The binder covers a patch of strands and flanking loops on an organic solvent tolerance-like N-terminal domain-containing protein. This surface mixes arginines and lysines with leucines, threonines and exposed glycines.

Target: MIKAGTRYITPSGAELVVTKGGDGVLTDGEVPLQEKDSSNGFDGTATSADAMTINLGRRYQSDEEGVTVLVTKAGQCDLRYNGAPMEVQQPRKLPSSD

Starting binder: VDVALMERRMVERAERAARAGPRTEEEFNVLMTRALSAFFDELDAELRAELSPGDSAAKQAYREYFYRRFERLREELYREFVRRLAAQ

In silico complex, binder last:
């Protein structure tokens, strides 16, 4: 289970904060992300060849369950939820989302 | 953990970020994201100082509590930001 407020790191050193959680798994390609507080590193694991830059301040959302993460440190990542690529979101209009 | 003190630090960081004069939504999001990250660095340091490694559930409860409160504050500051841009 992924909970809001949890921080993750990726093999490339990118960082995220979960803004909306779910019951699945976040990965960089096939490599599970590690929680920042308990990470022991990735033992030299390389970022997926399909990685792209995820950018500071951008949100990425899954189609399944609407799991959402906020990038707090940019890096190369093939960001996936339950194996499906996550899509970058443009900032939404907050007043219309109340 | 001194919840009242940490909440005051959270509010100070978020309000400072919103008042830094962002001119676009992207700039607003970057500034607020930096404020959140910096606050969570402080929160995690306090949690490590005051809770044992075996208190993972308690630490996570604090993170979720403060994240929810930060998000509510960010939404309020975002509405103010949008109004400010519309007045220009």
């Amino acid at each position: 289970m992924i909970k809001a407020g949890t921080r993750y790191i990726t093999p490339s050193g990118a960082e995220l904060v979960v803004t909306k959680g779910g019951d699945g798994v976040l990965t960089d390609g096939e490599v599970p992300l590690q929680e920042k507080d308990s990470s022991n590193g990735f033992d030299g694991t390389a970022t997926s060849a399909d990685a792209m830059t995820i950018n500071l301040g951008r949100r990425y959302q899954s189609d399944e369950e609407g799991v959402t993460v906020l990038v707090t440190k940019a890096g190369q990542c093939d960001l996936r939820y339950n194996g499906a690529p996550m899509e970058v979101q443009q900032p939404r209009k907050l007043p219309s989302s109340d | 953990v001194d919840v009242a003190l940490m909440e005051r630090r959270m509010v100070e960081r978020a309000e400072r970020a919103a008042r830094a004069g962002p001119r676009t939504e992207e700039e607003f999001n970057v500034l607020m994201t930096r404020a959140l990250s910096a606050f969570f660095d402080e929160l995690d340091a306090e949690l490590r100082a005051e809770l044992s490694p075996g208190d993972s559930a308690a630490k996570q409860a604090y993170r979720e509590y403060f994240y929810r409160r930060f998000e509510r504050l960010r939404e309020e500051l975002y509405r103010e930001f949008v109004r400010r841009l519309a007045a220009q």

The 88-residue minibinder meets the target through helices 2 and 3. All structures and binding outcomes here are computed rather than measured. Swaps always refer to the binder, and each design is compared with the running best, initially the starting sequence.

## Design 1

Binder F40 rests on target G5 and R7, R63 pairs with target D37, and Y78 touches target L94. Is F40Y/R63T/Y78W an upgrade?

Result: No, it is a predicted downgrade. Y40 loses G5, W78 leaves L94, and T63 touches G5 while binder K59 takes over the D37 salt bridge. Poorer aromatic packing may be responsible.

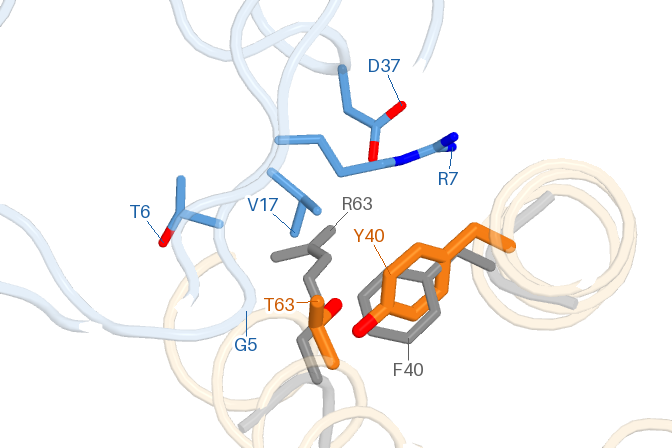
F40Y/R63T near target G5, R7 and D37, with old side chains gray, new ones orange and target residues blue. These views use one predicted model apiece and draw its polar contacts as dashes; the discussion ignores those that don't recur across predictions.

## Design 2

Along helix 2 from F40, binder R48 forms a salt bridge with target D37. Is F40W/R48D harmful or helpful?

Result: Very harmful, the prediction suggests. No reliable pose emerges. Tryptophan may be too large for the space over target G5, and aspartate could repel D37.

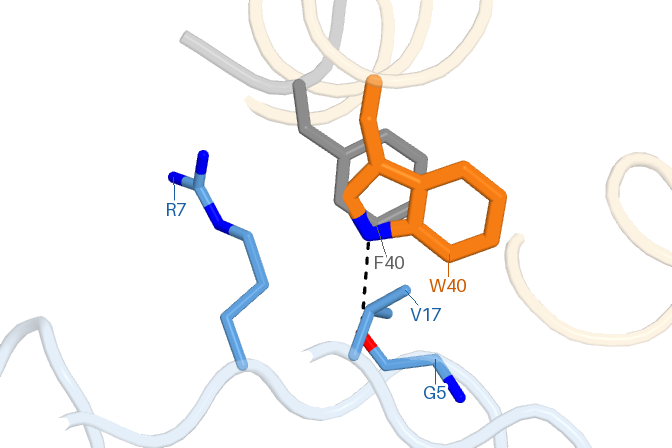
F40W beside target G5, R7 and V17.

## Design 3

Binder E25 touches target P91, while D41 pairs with target R7 and K36. How does E25Y/D41Q affect the thermodynamic favourability of binding?

Result: Computed favourability drops sharply, and the binder's placement becomes uncertain. Removing an acid between two positive partners is a plausible cause, though Y25 may contribute.

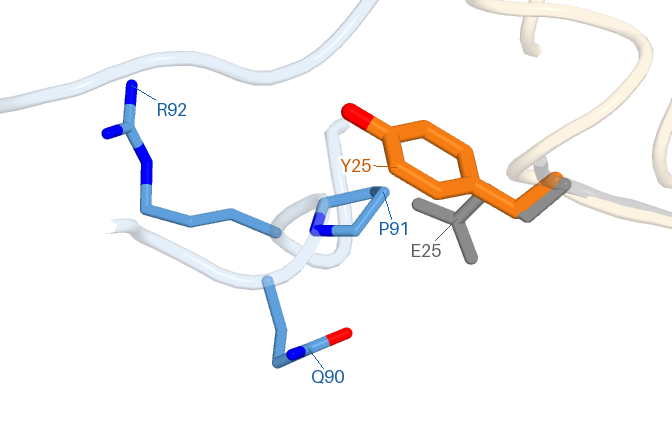
E25Y overlaid on the earlier pose near target P91 and R92.

## Design 4

Binder V30 and Y78 touch target L56 and L94 respectively, and Q60 hydrogen-bonds to target T6. How does predicted affinity change with V30M/Q60F/Y78L?

Result: It falls. M30 keeps L56 and F60 lies against target K3 and T6, but L78 has no lasting contact. Leucine may lack tyrosine's reach.

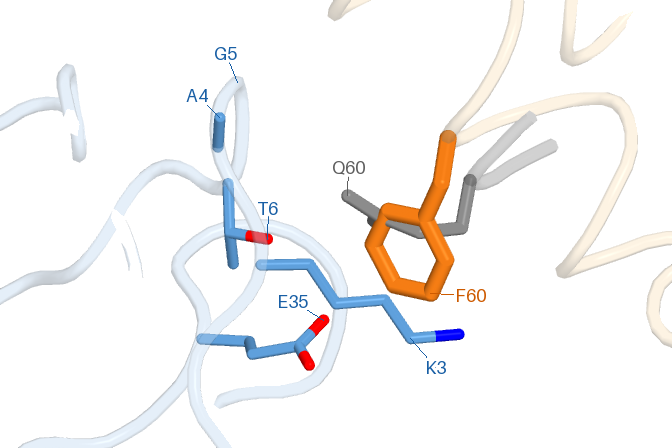
Q60F beside target K3 and T6.

## Design 5

Binder S37 grazes target R7 and T72, K59 has no stable partner, and Y78 meets target L94. Should S37N/K59A/Y78M go into affinity maturation?

Result: No; it seems to undermine predicted binding severely. Without a dependable pose, crowding at 37 and loss of the ring at 78 are only possible explanations.

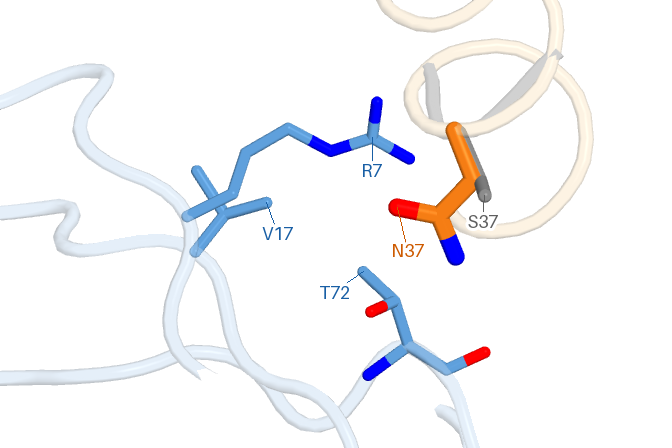
S37N overlaid on the earlier pose near target R7 and T72.

## Design 6

Binder T33 nestles among target L56, G57, L70 and T72, a turn from binder S37. Y67 covers target G5 and T19. Does T33E/S37E/Y67S sacrifice binding strength?

Result: Yes, much predicted strength is lost, and no clear pose remains. Burying a charge at 33 is probably costly, and serine may leave a gap at 67.

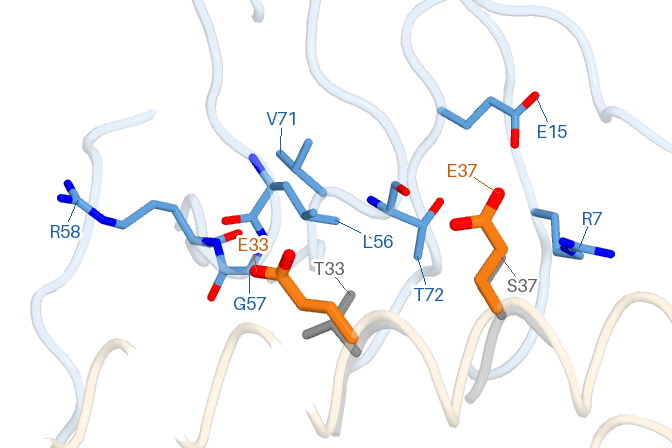
T33E/S37E overlaid on the earlier pose near target R7, L56 and T72.

## Design 7

On helix 3, binder E64 skims target K3 and A4, Y67 covers target G5 and T19, and R74 sits near target R59. Is E64Q/Y67M/R74D an upgrade?

Result: Yes, a large predicted upgrade, and all three swaps enter the running best. Q64 packs against A4, M67 spans A4, G5 and T19, and D74 forms salt bridges with target R59 and R92. Binder E25 and N29 also engage R92. Turning repulsion into attraction likely helps, although the swaps' contributions cannot be separated.

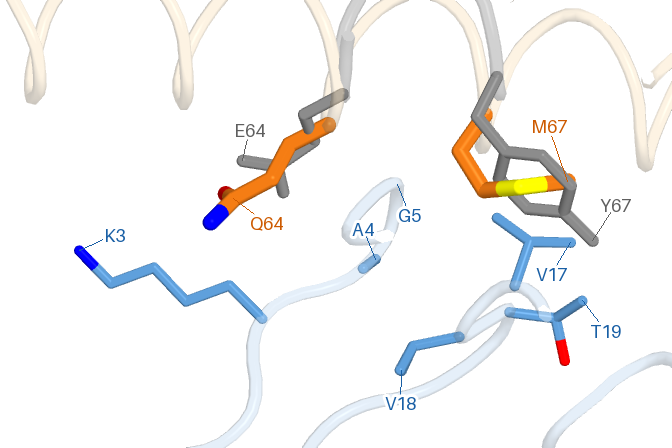
Y67M/E64Q beside target A4, G5 and T19.

## Design 8

Binder T33 sits against target L56 and G57, D44 pairs with target R7, and Y78 now touches target R92 and the K93 backbone. Is T33Y/D44P/Y78R harmful or helpful?

Result: Apparently very harmful to modelled binding, with no trustworthy pose. Tyrosine could overcrowd the site, proline could distort helix 2, and arginine could repel R92.

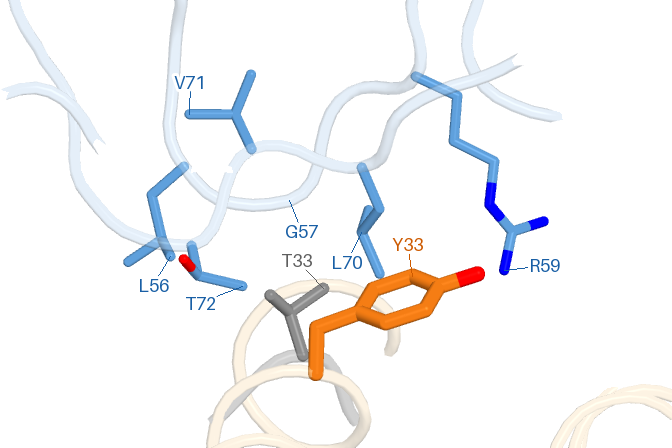
T33Y overlaid on the earlier pose near target L56, G57 and L70.

## Design 9

Binder V30 touches target L56, D44 pairs with target R7, and D74 bridges target R59 and R92. What does V30K/D44F/D74E do to the favourability of binding?

Result: It goes down in the prediction. K30 retains L56, F44 trades a salt bridge for packing against target R7 and D37, and E74 pairs only with R92. Even with charge preserved, side-chain length may matter.

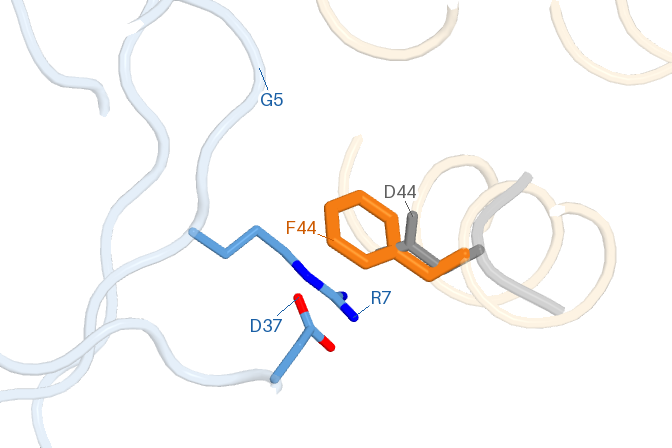
D44F beside target R7 and D37.

## Design 10

Binder T24, in a loop, brushes target L94, and N29 hydrogen-bonds to target R92. Where does T24W/N29Q take predicted affinity?

Result: Downward. W24 finds no steady partner, Q29 bonds to the backbone of target G57 instead, and binder E25 loses contacts with target P91 and R92. A looser hold on that loop may explain the decline.

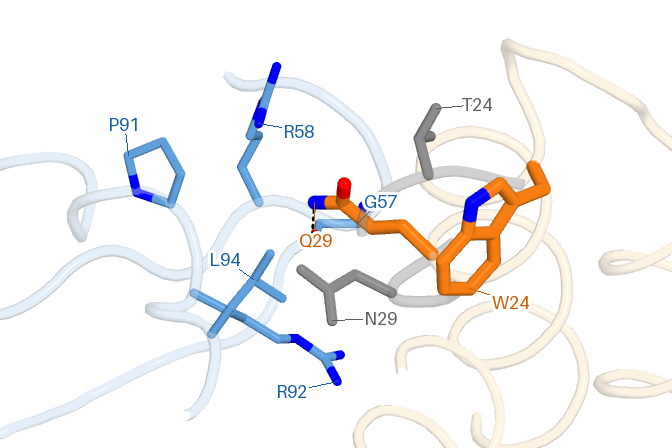
N29Q/T24W near target G57, R92 and L94.

## Design 11

Binder F40 and R63 both lie against target G5, with F40 also touching target R7. Does F40Q/R63T belong in affinity maturation?

Result: No; predicted binding weakens. T63 keeps G5, and Q40 keeps R7 while hydrogen-bonding to the G5 backbone. Contacts with target K93 and L94 fade elsewhere. A new polar bond may not repay the loss of a flat ring over glycine.

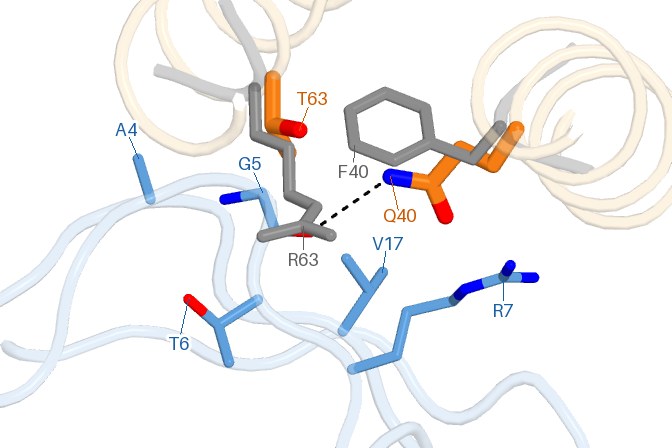
F40Q/R63T beside target G5 and R7.

## Design 12

Binder M10, on helix 1, makes no lasting target contact. Q60 touches target K3 and hydrogen-bonds to target T6 and the A4 backbone. Does M10L/Q60S cost binding strength?

Result: No, predicted strength improves, and both swaps join the running best. L10 stays off the interface, S60 only grazes K3, and binder Q64 gains packing against K3. The contacts do not readily explain this gain.

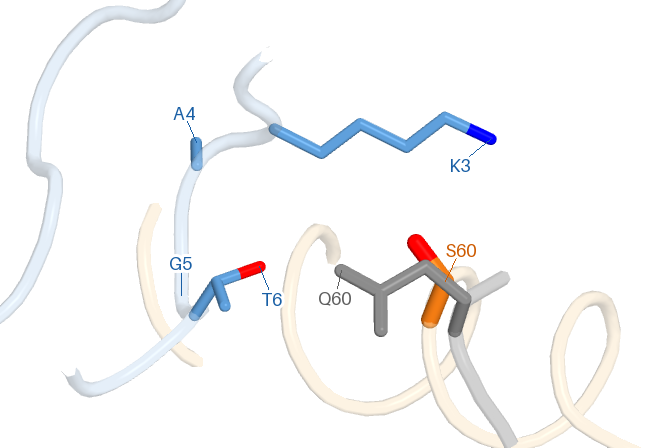
Q60S beside target K3, A4 and T6.

## Design 13

Binder F70 skims target R59, while E71 pairs with that arginine and touches target T19. Is F70Y/E71Q an upgrade?

Result: No, it is a predicted sideways move and is not kept. Y70 brushes target R59 and L70, and Q71 retains T19 without the salt bridge. That bridge may be dispensable, or offset by new packing, such as binder M67 against target V17.

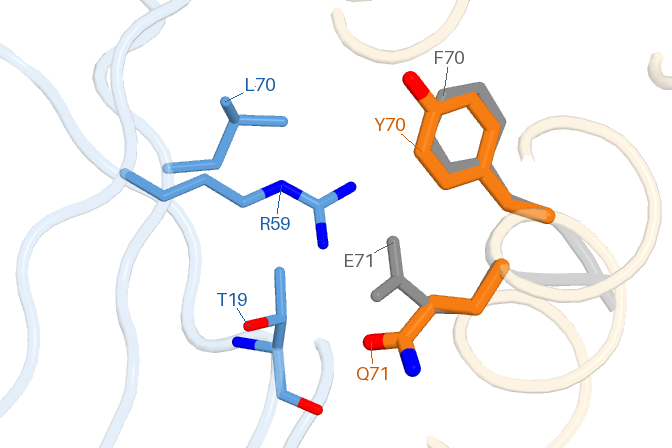
E71Q/F70Y beside target T19, R59 and L70.

## Design 14

Binder F28 grazes target R92, D44 pairs with target R7, and R63 touches target G5 while bridging to target D37. Does F28M/D44V/R63L help or harm?

Result: It appears to harm computed binding. M28 loses contact, V44 only brushes R7 and D37, and L63 keeps just G5. The missing salt bridges are a likely cause.

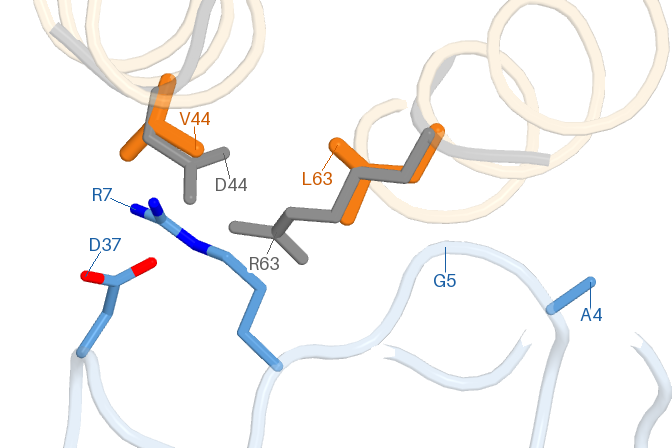
R63L/D44V near target G5, R7 and D37.

## Design 15

Binder E25 hydrogen-bonds to the backbone of target R92, R63 pairs with target D37, and M67 covers target A4, G5 and T19. How does binding favourability respond to E25S/R63A/M67Q?

Result: It is predicted to decline. S25 scarcely reaches the target, A63 loses D37, and binder F40 and D41 shed contacts too. Q67 keeps methionine's neighbours, but its polar amide may suit them less well.

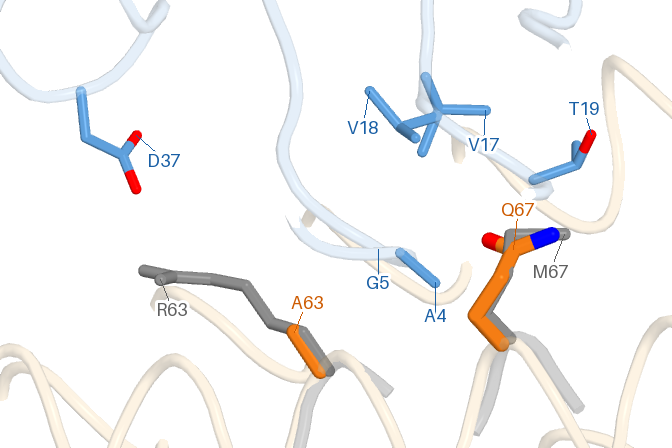
M67Q/R63A near target A4, G5, T19 and D37.

## Design 16

Binder R34 leans on target L56, and F70 lightly touches target R59. What happens to predicted affinity with R34Y/F70Q?

Result: It falls. Y34 keeps L56, Q70 has no regular contact, and binder D41 loses its bridge to target K36. The local contacts offer little explanation, so the effect may be indirect.

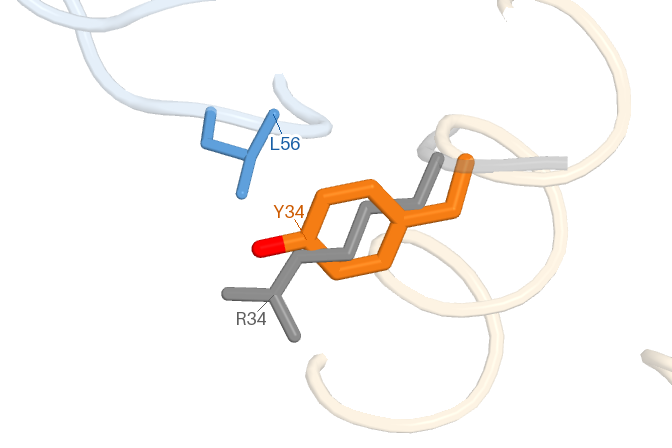
R34Y beside target L56.

## Design 17

Binder E25 holds the backbone of target R92, and T33 fits among target L56, G57, L70 and T72. Should E25Q/T33L advance to affinity maturation?

Result: No; modelled binding suffers greatly. Q25 preserves the backbone bond and adds target P91, whereas L33 loses L56 and T72. This suggests that leucine fits poorly where compact threonine sits, though neither swap is tested alone.

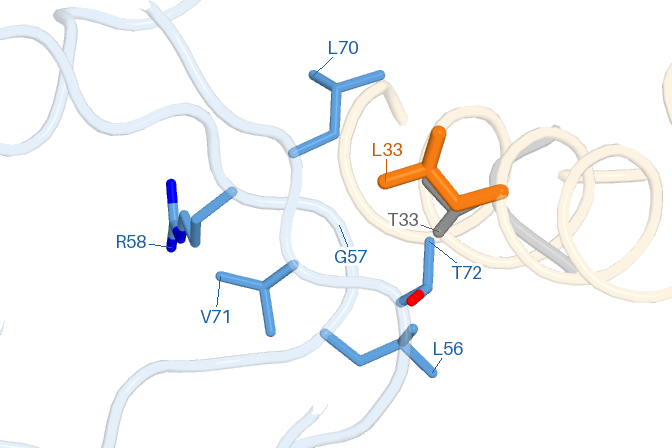
T33L among target L56, G57, L70 and T72.

## Design 18

Binder M67 lies over target A4, G5 and T19, and D74 pairs with target R59 and R92. Does M67R/D74S sacrifice binding strength?

Result: Yes, the predicted loss is large, and the pose is unresolved. Serine cannot form those salt bridges, and arginine probably brings unwelcome charge to an already positive surface.

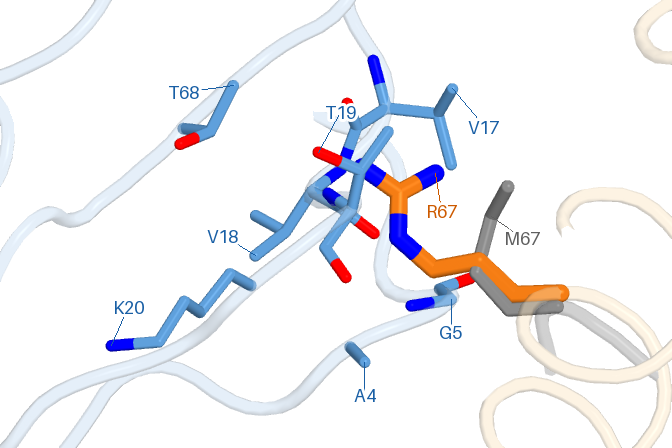
M67R overlaid on the earlier pose near target A4, G5 and T19.

## What the target wants

The overall best is design 12, which carries M10L/Q60S/E64Q/Y67M/R74D and is predicted to bind far better than the start.

Final binder: VDVALMERRLVERAERAARAGPRTEEEFNVLMTRALSAFFDELDAELRAELSPGDSAAKSAYRQYFMRRFERLDEELYREFVRRLAAQ

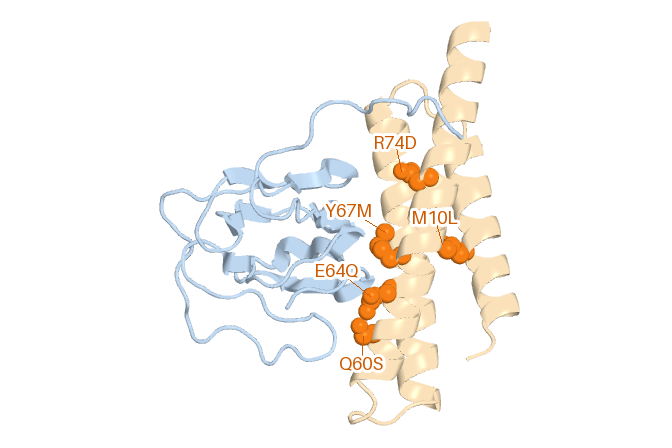
The final complex, with the target pale blue, the binder pale orange and side chains changed from the start as orange spheres.

The predictions favor binder acids facing the target's positive residues: D41 and D44 at target R7, with D41 also reaching target K36, and D74 between target R59 and R92. Binder R48 and R63 complement target D37, while binder E25, N29 and Y78 hold the loop around R92.

For packing, they favor a compact threonine at binder position 33, phenylalanine at 40 and a flexible, nonpolar methionine at 67, the last two covering target G5. Binder Q60's hydrogen bonds and E71's charge appear expendable.

Because the swaps come in groups, these preferences remain inferences. The predictions argue against enlarging binder T33, replacing F40 or Y78, putting polar or charged side chains at 67, and removing the acids at 41, 44 and 74.